Target, a nonstructural protein from Microviridae sp. (possibly a single domain of it): MVLNAYSIYDVKAANYRTPFFCSTNGMATRMFSDLAADQQSIVFKHPDDFKLYFIGTFDDYSGELDRVNVPEFLATASDFMAKA

Starting binder, a 126-residue nanobody: EVQLLESGGGLVQAGDSLRLSCAASGRTSIIYAMGWFRQAPGKEREFVAAIRTSSGSTYYADSVKGRFTISRDNAKNTVYLQMNSLKPEDTAIYYCAAMHLLLAGDPRDQSNYMYWGQGTQVTVSS

The predicted pose of the binder on its target:
């Protein structure tokens, strides 16, 4: 099965967090949205500073890890908090 | 979403042992690592030990290596800190912490831990 790899970029630290894997962009976005809604989270406290990227794929049959040439932006955490 | 509850602290003599426990509850499936940090009066909070939930890899501060052992009960989302050969300098409030898998990084860096317990006091008299 091919899994998608994602990472959250922290603008203030200028780095990408340890990658995590999901089957779809929708699931990754939902996990990120849930994190942004958690009041204990630094993402909740500074939502403009955290951005979700797709960074590649992992095939759990072959063990092949394929990166994208450029991380693909999916969302900023503030997109989920904006509005109410 | 994750609550951490420490237990096992107390007053002991130098050379004694204690075992601390930290039970995680709530949305525990998102925990990447759990760790112990400590803060002595008038000092900054410092790393003690950590364990990654999936791999079981362990990390220790140099000051406790060989004396302290971190372990995890896979079934119960509980980590333990076995503290042997305790010294007066080990006196501190010990905090359990948990790292969210989306915010994962170096297990020794306290800024990577999102969830914190209230702490348990360990006092080692000479």
């Amino acid at each position: 099965m091919v899994l998608n790899a994602y990472s959250i970029y922290d603008v203030k630290a200028a780095n990408y967090r340890t990658p995590f894997f999901c089957s779809t962009n929708g699931m990754a976005t939902r996990m990120f949205s849930d994190l942004a809604a958690d009041q204990q989270s630094i993402v909740f406290k500074h939502p403009d500073d955290f951005k979700l990227y797709f960074i590649g794929t992992f095939d759990d049959y072959s063990g092949e890890l394929d990166r994208v040439n450029v991380p693909e932006f999916l969302a900023t955490a503030s997109d989920f908090m904006a509005k109410a | 979403e994750v609550q951490l509850l420490e237990s096992g602290g107390g007053l002991v003599q130098a050379g004694d042992s204690l075992r601390l426990s930290c039970a995680a509850s709530g949305r525990t499936s998102i925990i990447y690592a759990m760790g112990w940090f400590r803060q002595a009066p008038g000092k900054e909070r410092e790393f003690v030990a950590a364990i990654r939930t999936s791999s079981g890899s362990t990390y220790y501060a140099d000051s406790v290596k060989g004396r302290f052992t971190i372990s995890r009960d896979n079934a119960k989302n509980t980590v333990y800190l076995q503290m042997n050969s305790l010294k007066p300098e080990d006196t501190a409030i010990y905090y359990c912490a948990a790292m969210h898998l989306l915010l994962a990084g170096d297990p020794r860096d306290q800024s990577n831990y999102m969830y914190w317990g209230q702490g348990t006091q360990v006092t080692v008299s000479s």

The site on the target combines a hydrophobic patch (strand residues I8 and F20, helix residues M31, F32, L35, I42 and V43) with polar loop residues (R17, T18, D38, Q40 and S41). The nanobody meets it mostly through CDR3, while R27 in CDR1 forms a salt bridge with target D34. Numbering runs sequentially along each chain and follows no antibody scheme. Every structure and outcome here is computed, and none comes from a binding measurement.

Design 1 makes two CDR3 substitutions in the starting sequence, L to N at position 102 and A to S at position 104. L102 sits among target I8, F20, M31, F32 and L35, and A104 lies against target T18, hydrogen-bonding to it through the backbone. The design is predicted to bind much more weakly, and no reliable complex emerges. A polar amide in the hydrophobic patch is a plausible cause, though the serine may contribute.

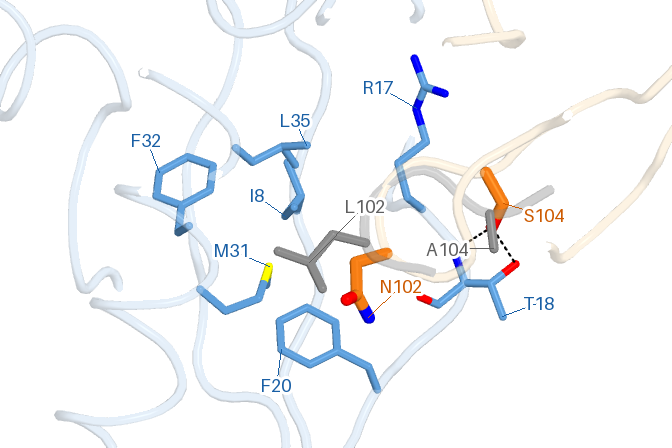
L to N at position 102 and A to S at position 104 near target T18, F20 and L35, with old side chains gray, new ones orange and target residues blue. Only one of the repeated predictions is pictured each time, with dashes for its possible hydrogen bonds; the text counts only contacts that most of the models share.

Design 2 changes Y to P at position 115, where the CDR3 tyrosine hydrogen-bonds to target D38 and rests against Q40. Predicted binding is weaker, and the binder's placement becomes uncertain. Proline cannot donate a hydrogen bond, so D38 probably loses a partner.

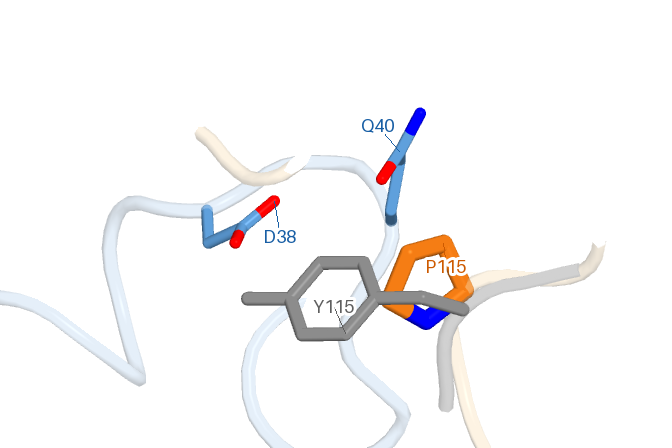
Y to P at position 115, with target D38 and Q40.

Design 3 combines M to T at position 114 with Y to P at position 115. M114 touches target L35, D38 and S41, next to the tyrosine's contacts with D38 and Q40. This pair is predicted to bind more tightly and becomes the parent sequence. T114 hydrogen-bonds to D38 and fits against D38, Q40 and S41, while P115 only grazes Q40. Binder L103 trades target V43 for R17, S111 reaches target I42, and A104 loses its backbone-to-backbone bond with target T18. Only the threonine separates this design from design 2, and it likely helps by taking over the bond to D38.

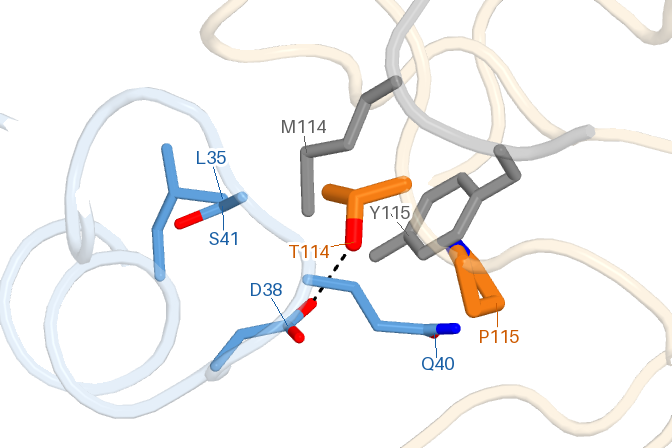
M to T at position 114 and Y to P at position 115, with target L35, D38, Q40 and S41.

Design 4 introduces L to E at position 102, in the hydrophobic patch, and T to Y at position 114, the partner of target D38. The prediction is for far weaker binding, without a trustworthy arrangement of the chains. Burying a carboxylate is costly, and tyrosine may be too long for the threonine's place, so either could be responsible.

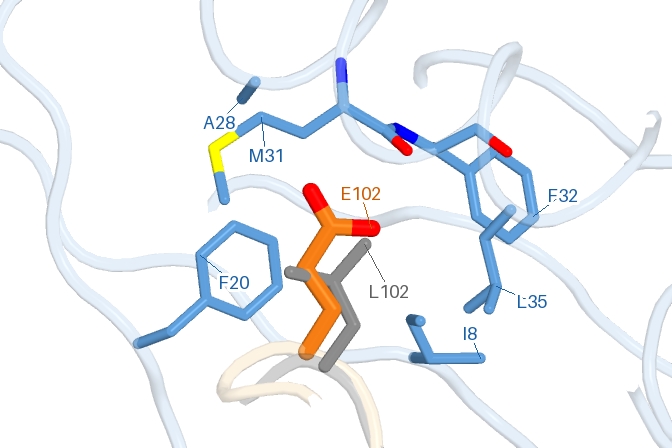
L to E at position 102, overlaid on the parent's pose, with target I8, F20, M31, F32 and L35.

Design 5 substitutes G to L at position 105, a CDR3 glycine with no lasting target contact. It is predicted to bind more tightly and takes over as the parent sequence. L105 lies against target R17, and binder A104 regains its backbone-to-backbone bond with T18, although S111 eases away from target I42. Leucine probably covers the nonpolar stem of the arginine, and replacing a flexible glycine may also steady the loop.

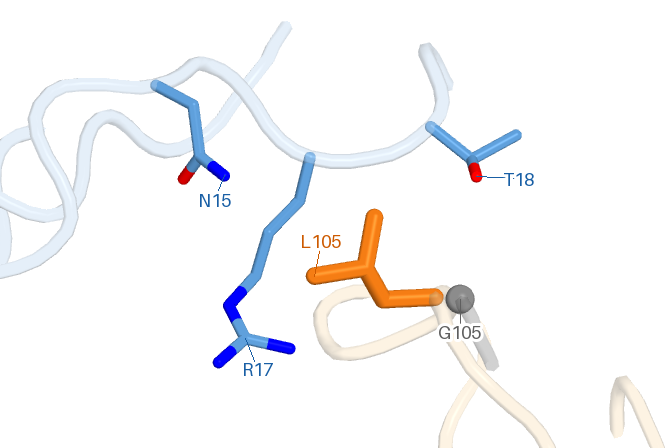
G to L at position 105, with target N15, R17 and T18.

Design 6 carries L to Y at position 105 and T to N at position 114. The leucine contacts target R17, and the threonine contacts D38, Q40 and S41. Much weaker binding is predicted. Y105 touches target N15 as well as R17, and binder L103 shifts from R17 to V43. N114 keeps the hydrogen bond and the Q40 contact but no longer fits closely against D38 and S41. That looser fit may matter, though the tyrosine cannot be excluded.

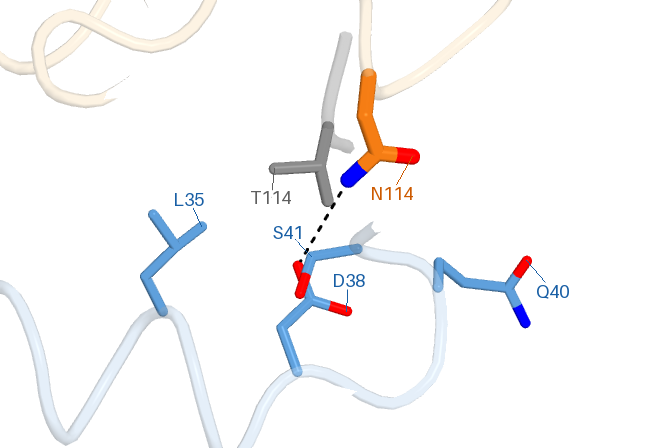
T to N at position 114, with target L35, D38, Q40 and S41.

Design 7 pairs L to F at position 102, in the hydrophobic patch, with L to G at position 105, beside target R17. It is predicted to bind far more weakly. F102 reaches the same residues as leucine, but binder L101 loses target F20, G105 only brushes T18, and the A104 backbone-to-backbone bond disappears. Restoring glycine undoes the gain of design 5, and the larger ring may add to the loss by displacing the loop.

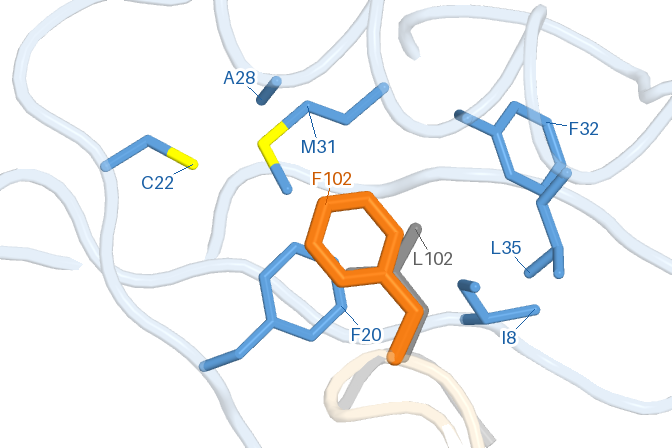
L to F at position 102, with target I8, F20, M31, F32 and L35.

Design 8 makes L to S at position 101 and T to W at position 114. L101 leans on target F20, and T114 bonds to D38. Predicted binding weakens sharply, and the complex is poorly defined. Serine offers little surface to an aromatic ring, and tryptophan may crowd the D38 loop, but their effects cannot be separated.

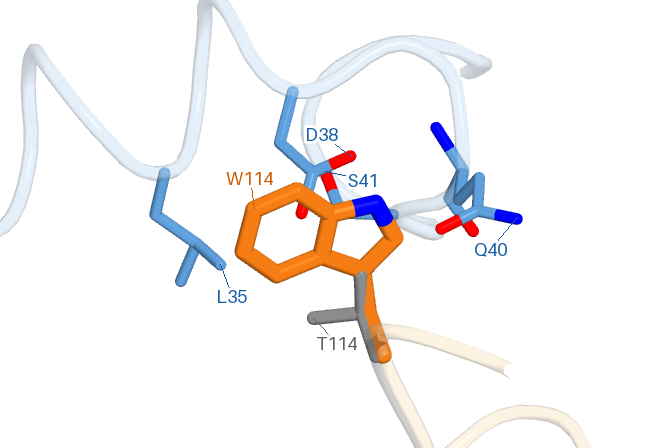
T to W at position 114, overlaid on the parent's pose, with target L35, D38, Q40 and S41.

Design 9 has S to F at position 29 in CDR1 and T to L at position 53 in CDR2. Neither original residue holds a contact with the target. The design is predicted to bind about as tightly as the parent sequence, which stays in place. F29 skims target M31, L53 stays clear, and the backbone of binder W116 gains a hydrogen bond to target Q40. These additions seem too peripheral to matter.

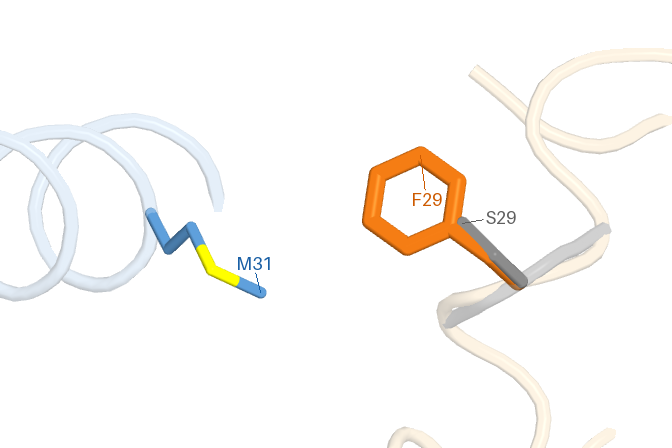
S to F at position 29, with target M31.

Design 10 changes L to N at position 103 and L to I at position 105. L103 bonds to target R17 through its backbone and touches R17, L35 and I42, while L105 also lies on R17. The binder is predicted to bind much more weakly and finds no dependable placement. Asparagine likely suits L35 and I42 poorly, and the branching of isoleucine close to the backbone could also disturb the loop.

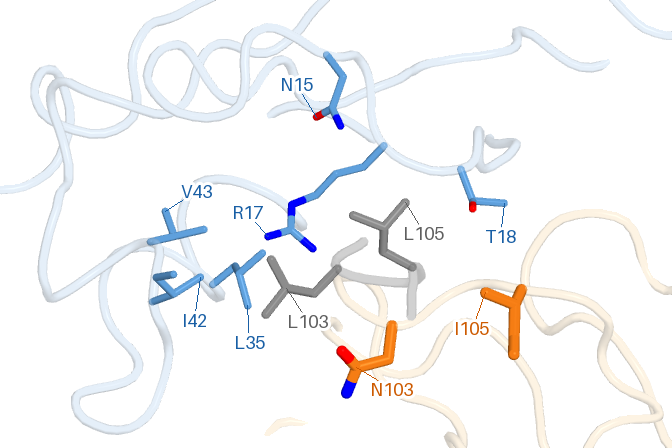
L to N at position 103 and L to I at position 105, with target R17, L35 and I42.

Design 11 brings L to I at position 101 and L to F at position 102, neighbors that both contact target F20. Far weaker binding is expected, with the modelled complex left in doubt. Both substitutions remain hydrophobic, which suggests that shape matters here as well.

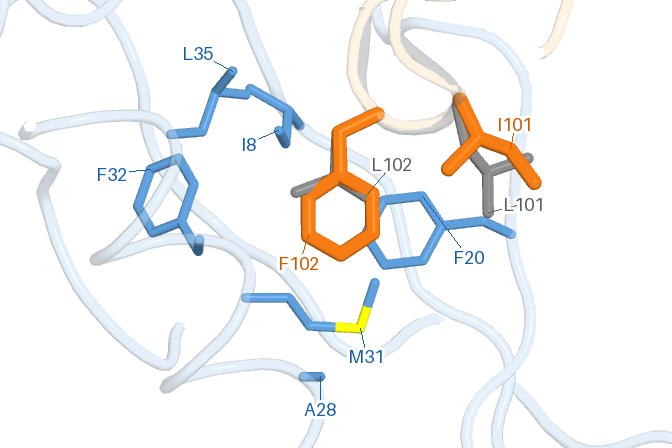
L to I at position 101 and L to F at position 102, with target F20, M31, F32 and L35.

Design 12 joins S to V at position 111 to T to W at position 114. S111 only just reaches target I42, and T114 sits against D38, Q40 and S41. This design is predicted to bind much more weakly, with no credible pose. It shares the tryptophan with design 8, which points toward bulk at 114 as a problem, although neither design tests it alone.

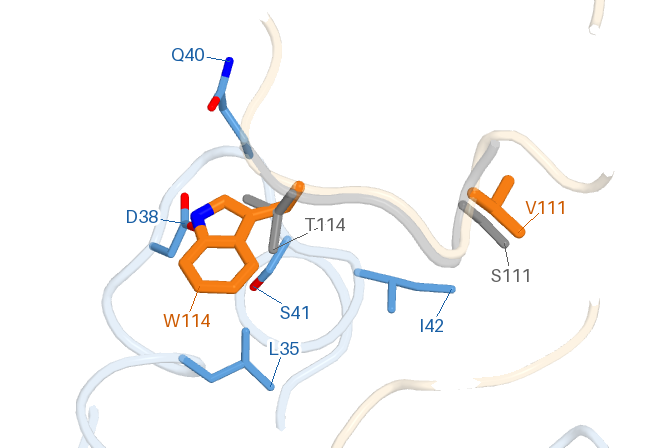
T to W at position 114 and S to V at position 111, overlaid on the parent's pose, with target D38, Q40, S41 and I42.

Design 13 uses L to I at position 102, in the hydrophobic patch, and N to D at position 112, where the asparagine hydrogen-bonds to target R17. The computed result is much weaker binding. D112 forms a salt bridge with R17, but I102 loses target F32, and binder L103 moves from R17 to V43. Isoleucine may fill the patch less completely, and the new charge pair either fails to compensate or carries a cost of its own.

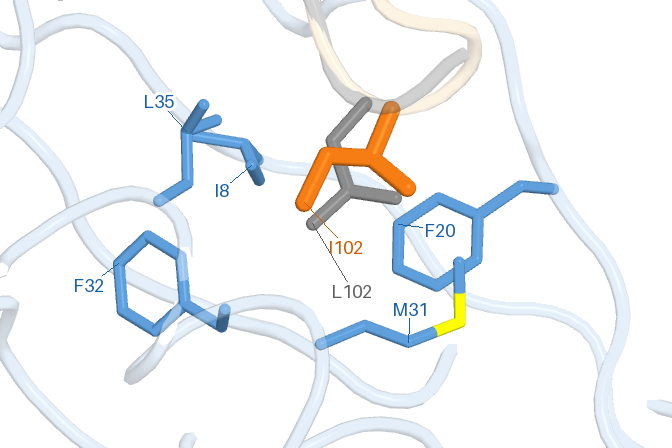
L to I at position 102, with target I8, F20, M31, F32 and L35.

Design 14 makes L to W at position 101, against target F20, and S to Q at position 111, at the edge of target I42. It is predicted to bind far more weakly, and its position on the target is unresolved. Both side chains grow, so crowding at either spot is possible.

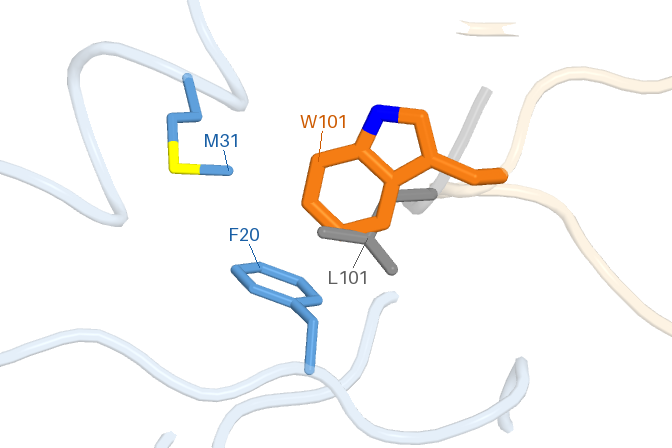
L to W at position 101, with target F20 and M31.

Design 15 takes S to F at position 29 alone, replacing a serine that has no stable target contact. Predicted binding is essentially unchanged, and the parent sequence stands. The ring again only grazes target M31, probably burying too little surface to help.

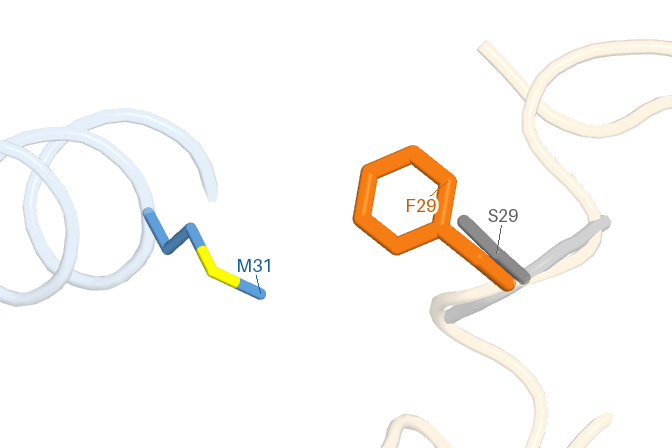
S to F at position 29, with target M31.

Design 16 combines L to Y at position 103 with T to V at position 114. The leucine contacts target R17, L35 and I42, and the threonine bonds to D38. Binding is predicted to be much weaker, and no convincing complex forms. Valine keeps the shape of threonine but lacks its hydroxyl, while tyrosine may overfill the leucine's space. Either could explain the loss.

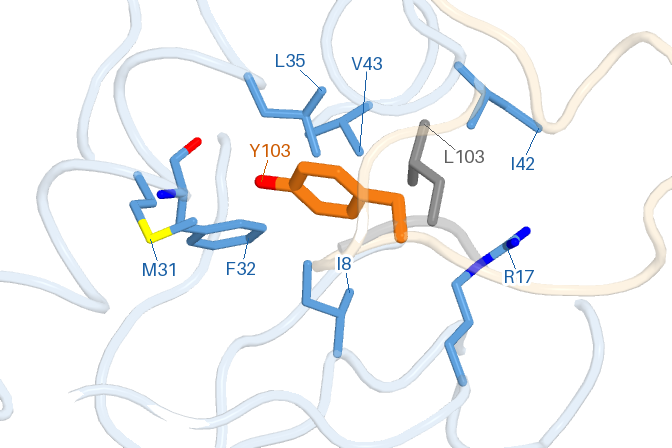
L to Y at position 103, overlaid on the parent's pose, with target R17, L35, I42 and V43.

Design 17 has L to F at position 102, in the hydrophobic patch, and A to M at position 104, against target T18. The pair is predicted to bind far more weakly, with an unreliable pose. Phenylalanine at 102 also accompanies the losses in designs 7 and 11, making it a suspect, though methionine could hinder the close backbone approach to T18.

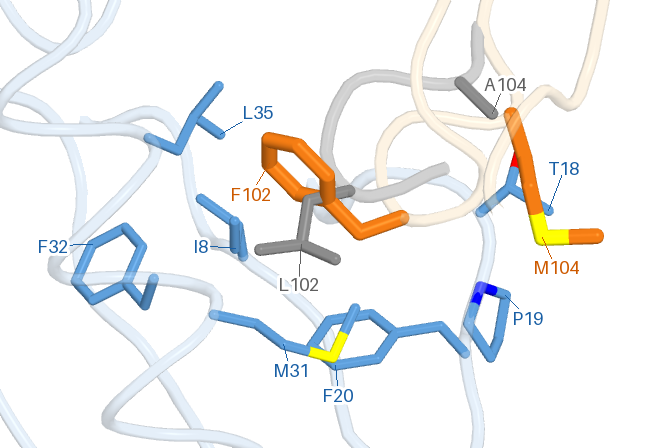
L to F at position 102 and A to M at position 104, overlaid on the parent's pose, with target T18, F20, M31 and L35.

Design 18 introduces S to R at position 54 in CDR2 and M to E at position 99 in CDR3. Neither original residue keeps contact with the target. The design is predicted to bind more tightly and becomes the parent sequence. R54 and E99 make no steady contact either, and binder L103 loses its nonpolar contact with target R17. The contacts do not explain the gain, and it cannot be assigned to either substitution.

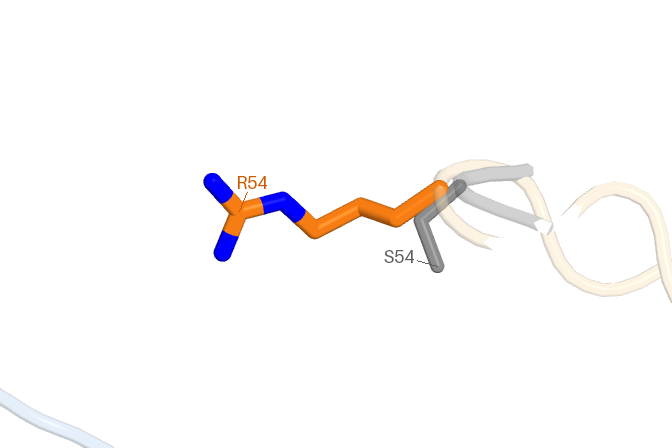
S to R at position 54, with no target residue close enough to draw.

Design 19 changes T to L at position 53, a CDR2 residue away from the interface. It is predicted to bind neither more tightly nor more weakly to any clear degree, and the parent sequence is kept. L53 also stays out of contact, which likely accounts for the lack of effect.

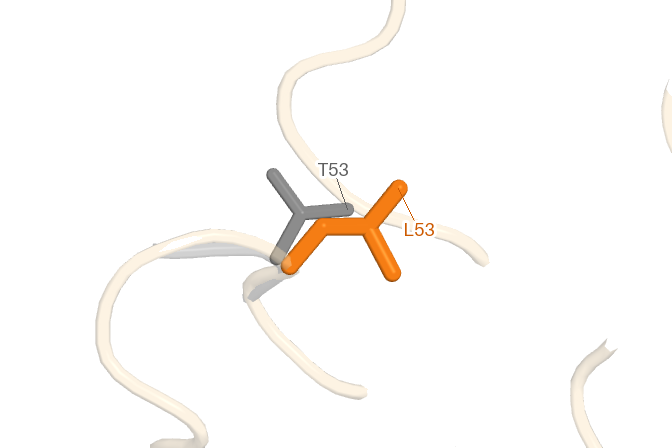
T to L at position 53, with no target residue close enough to draw.

Design 18 is the best overall. It is predicted to bind much more tightly than the starting nanobody, through a confidently modelled interface, and it carries R54, E99, L105, T114 and P115.

Final sequence: EVQLLESGGGLVQAGDSLRLSCAASGRTSIIYAMGWFRQAPGKEREFVAAIRTRSGSTYYADSVKGRFTISRDNAKNTVYLQMNSLKPEDTAIYYCAAEHLLLALDPRDQSNYTPWGQGTQVTVSS

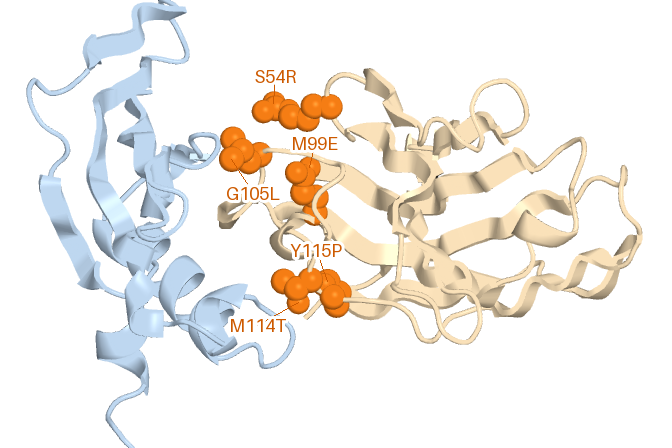
The whole final complex, with the target pale blue, the binder pale orange and side chains that differ from the start as orange spheres.

For this target, the predictions favor a CDR3 that lays leucines over the hydrophobic patch: binder L101 on target F20, L102 among I8, F20, M31, F32 and L35, and L103 against L35 and I42, with H100 also touching L35. They favor keeping the small A104 with its backbone bonded to target T18, and placing L105 and N112 against target R17. At position 114 they favor threonine, compact and able to hydrogen-bond to target D38, particularly when position 115 no longer supplies that bond. Binder R27 keeps its salt bridge with target D34, and the pair R54 and E99 is favored for reasons the contacts leave open.

The predictions argue against polar, aromatic or differently branched replacements at 101 to 103, glycine at 105, and bulky rings at 114, although most of these occur only alongside a second substitution. Added hydrophobic bulk at 29 or 53 brings no predicted benefit.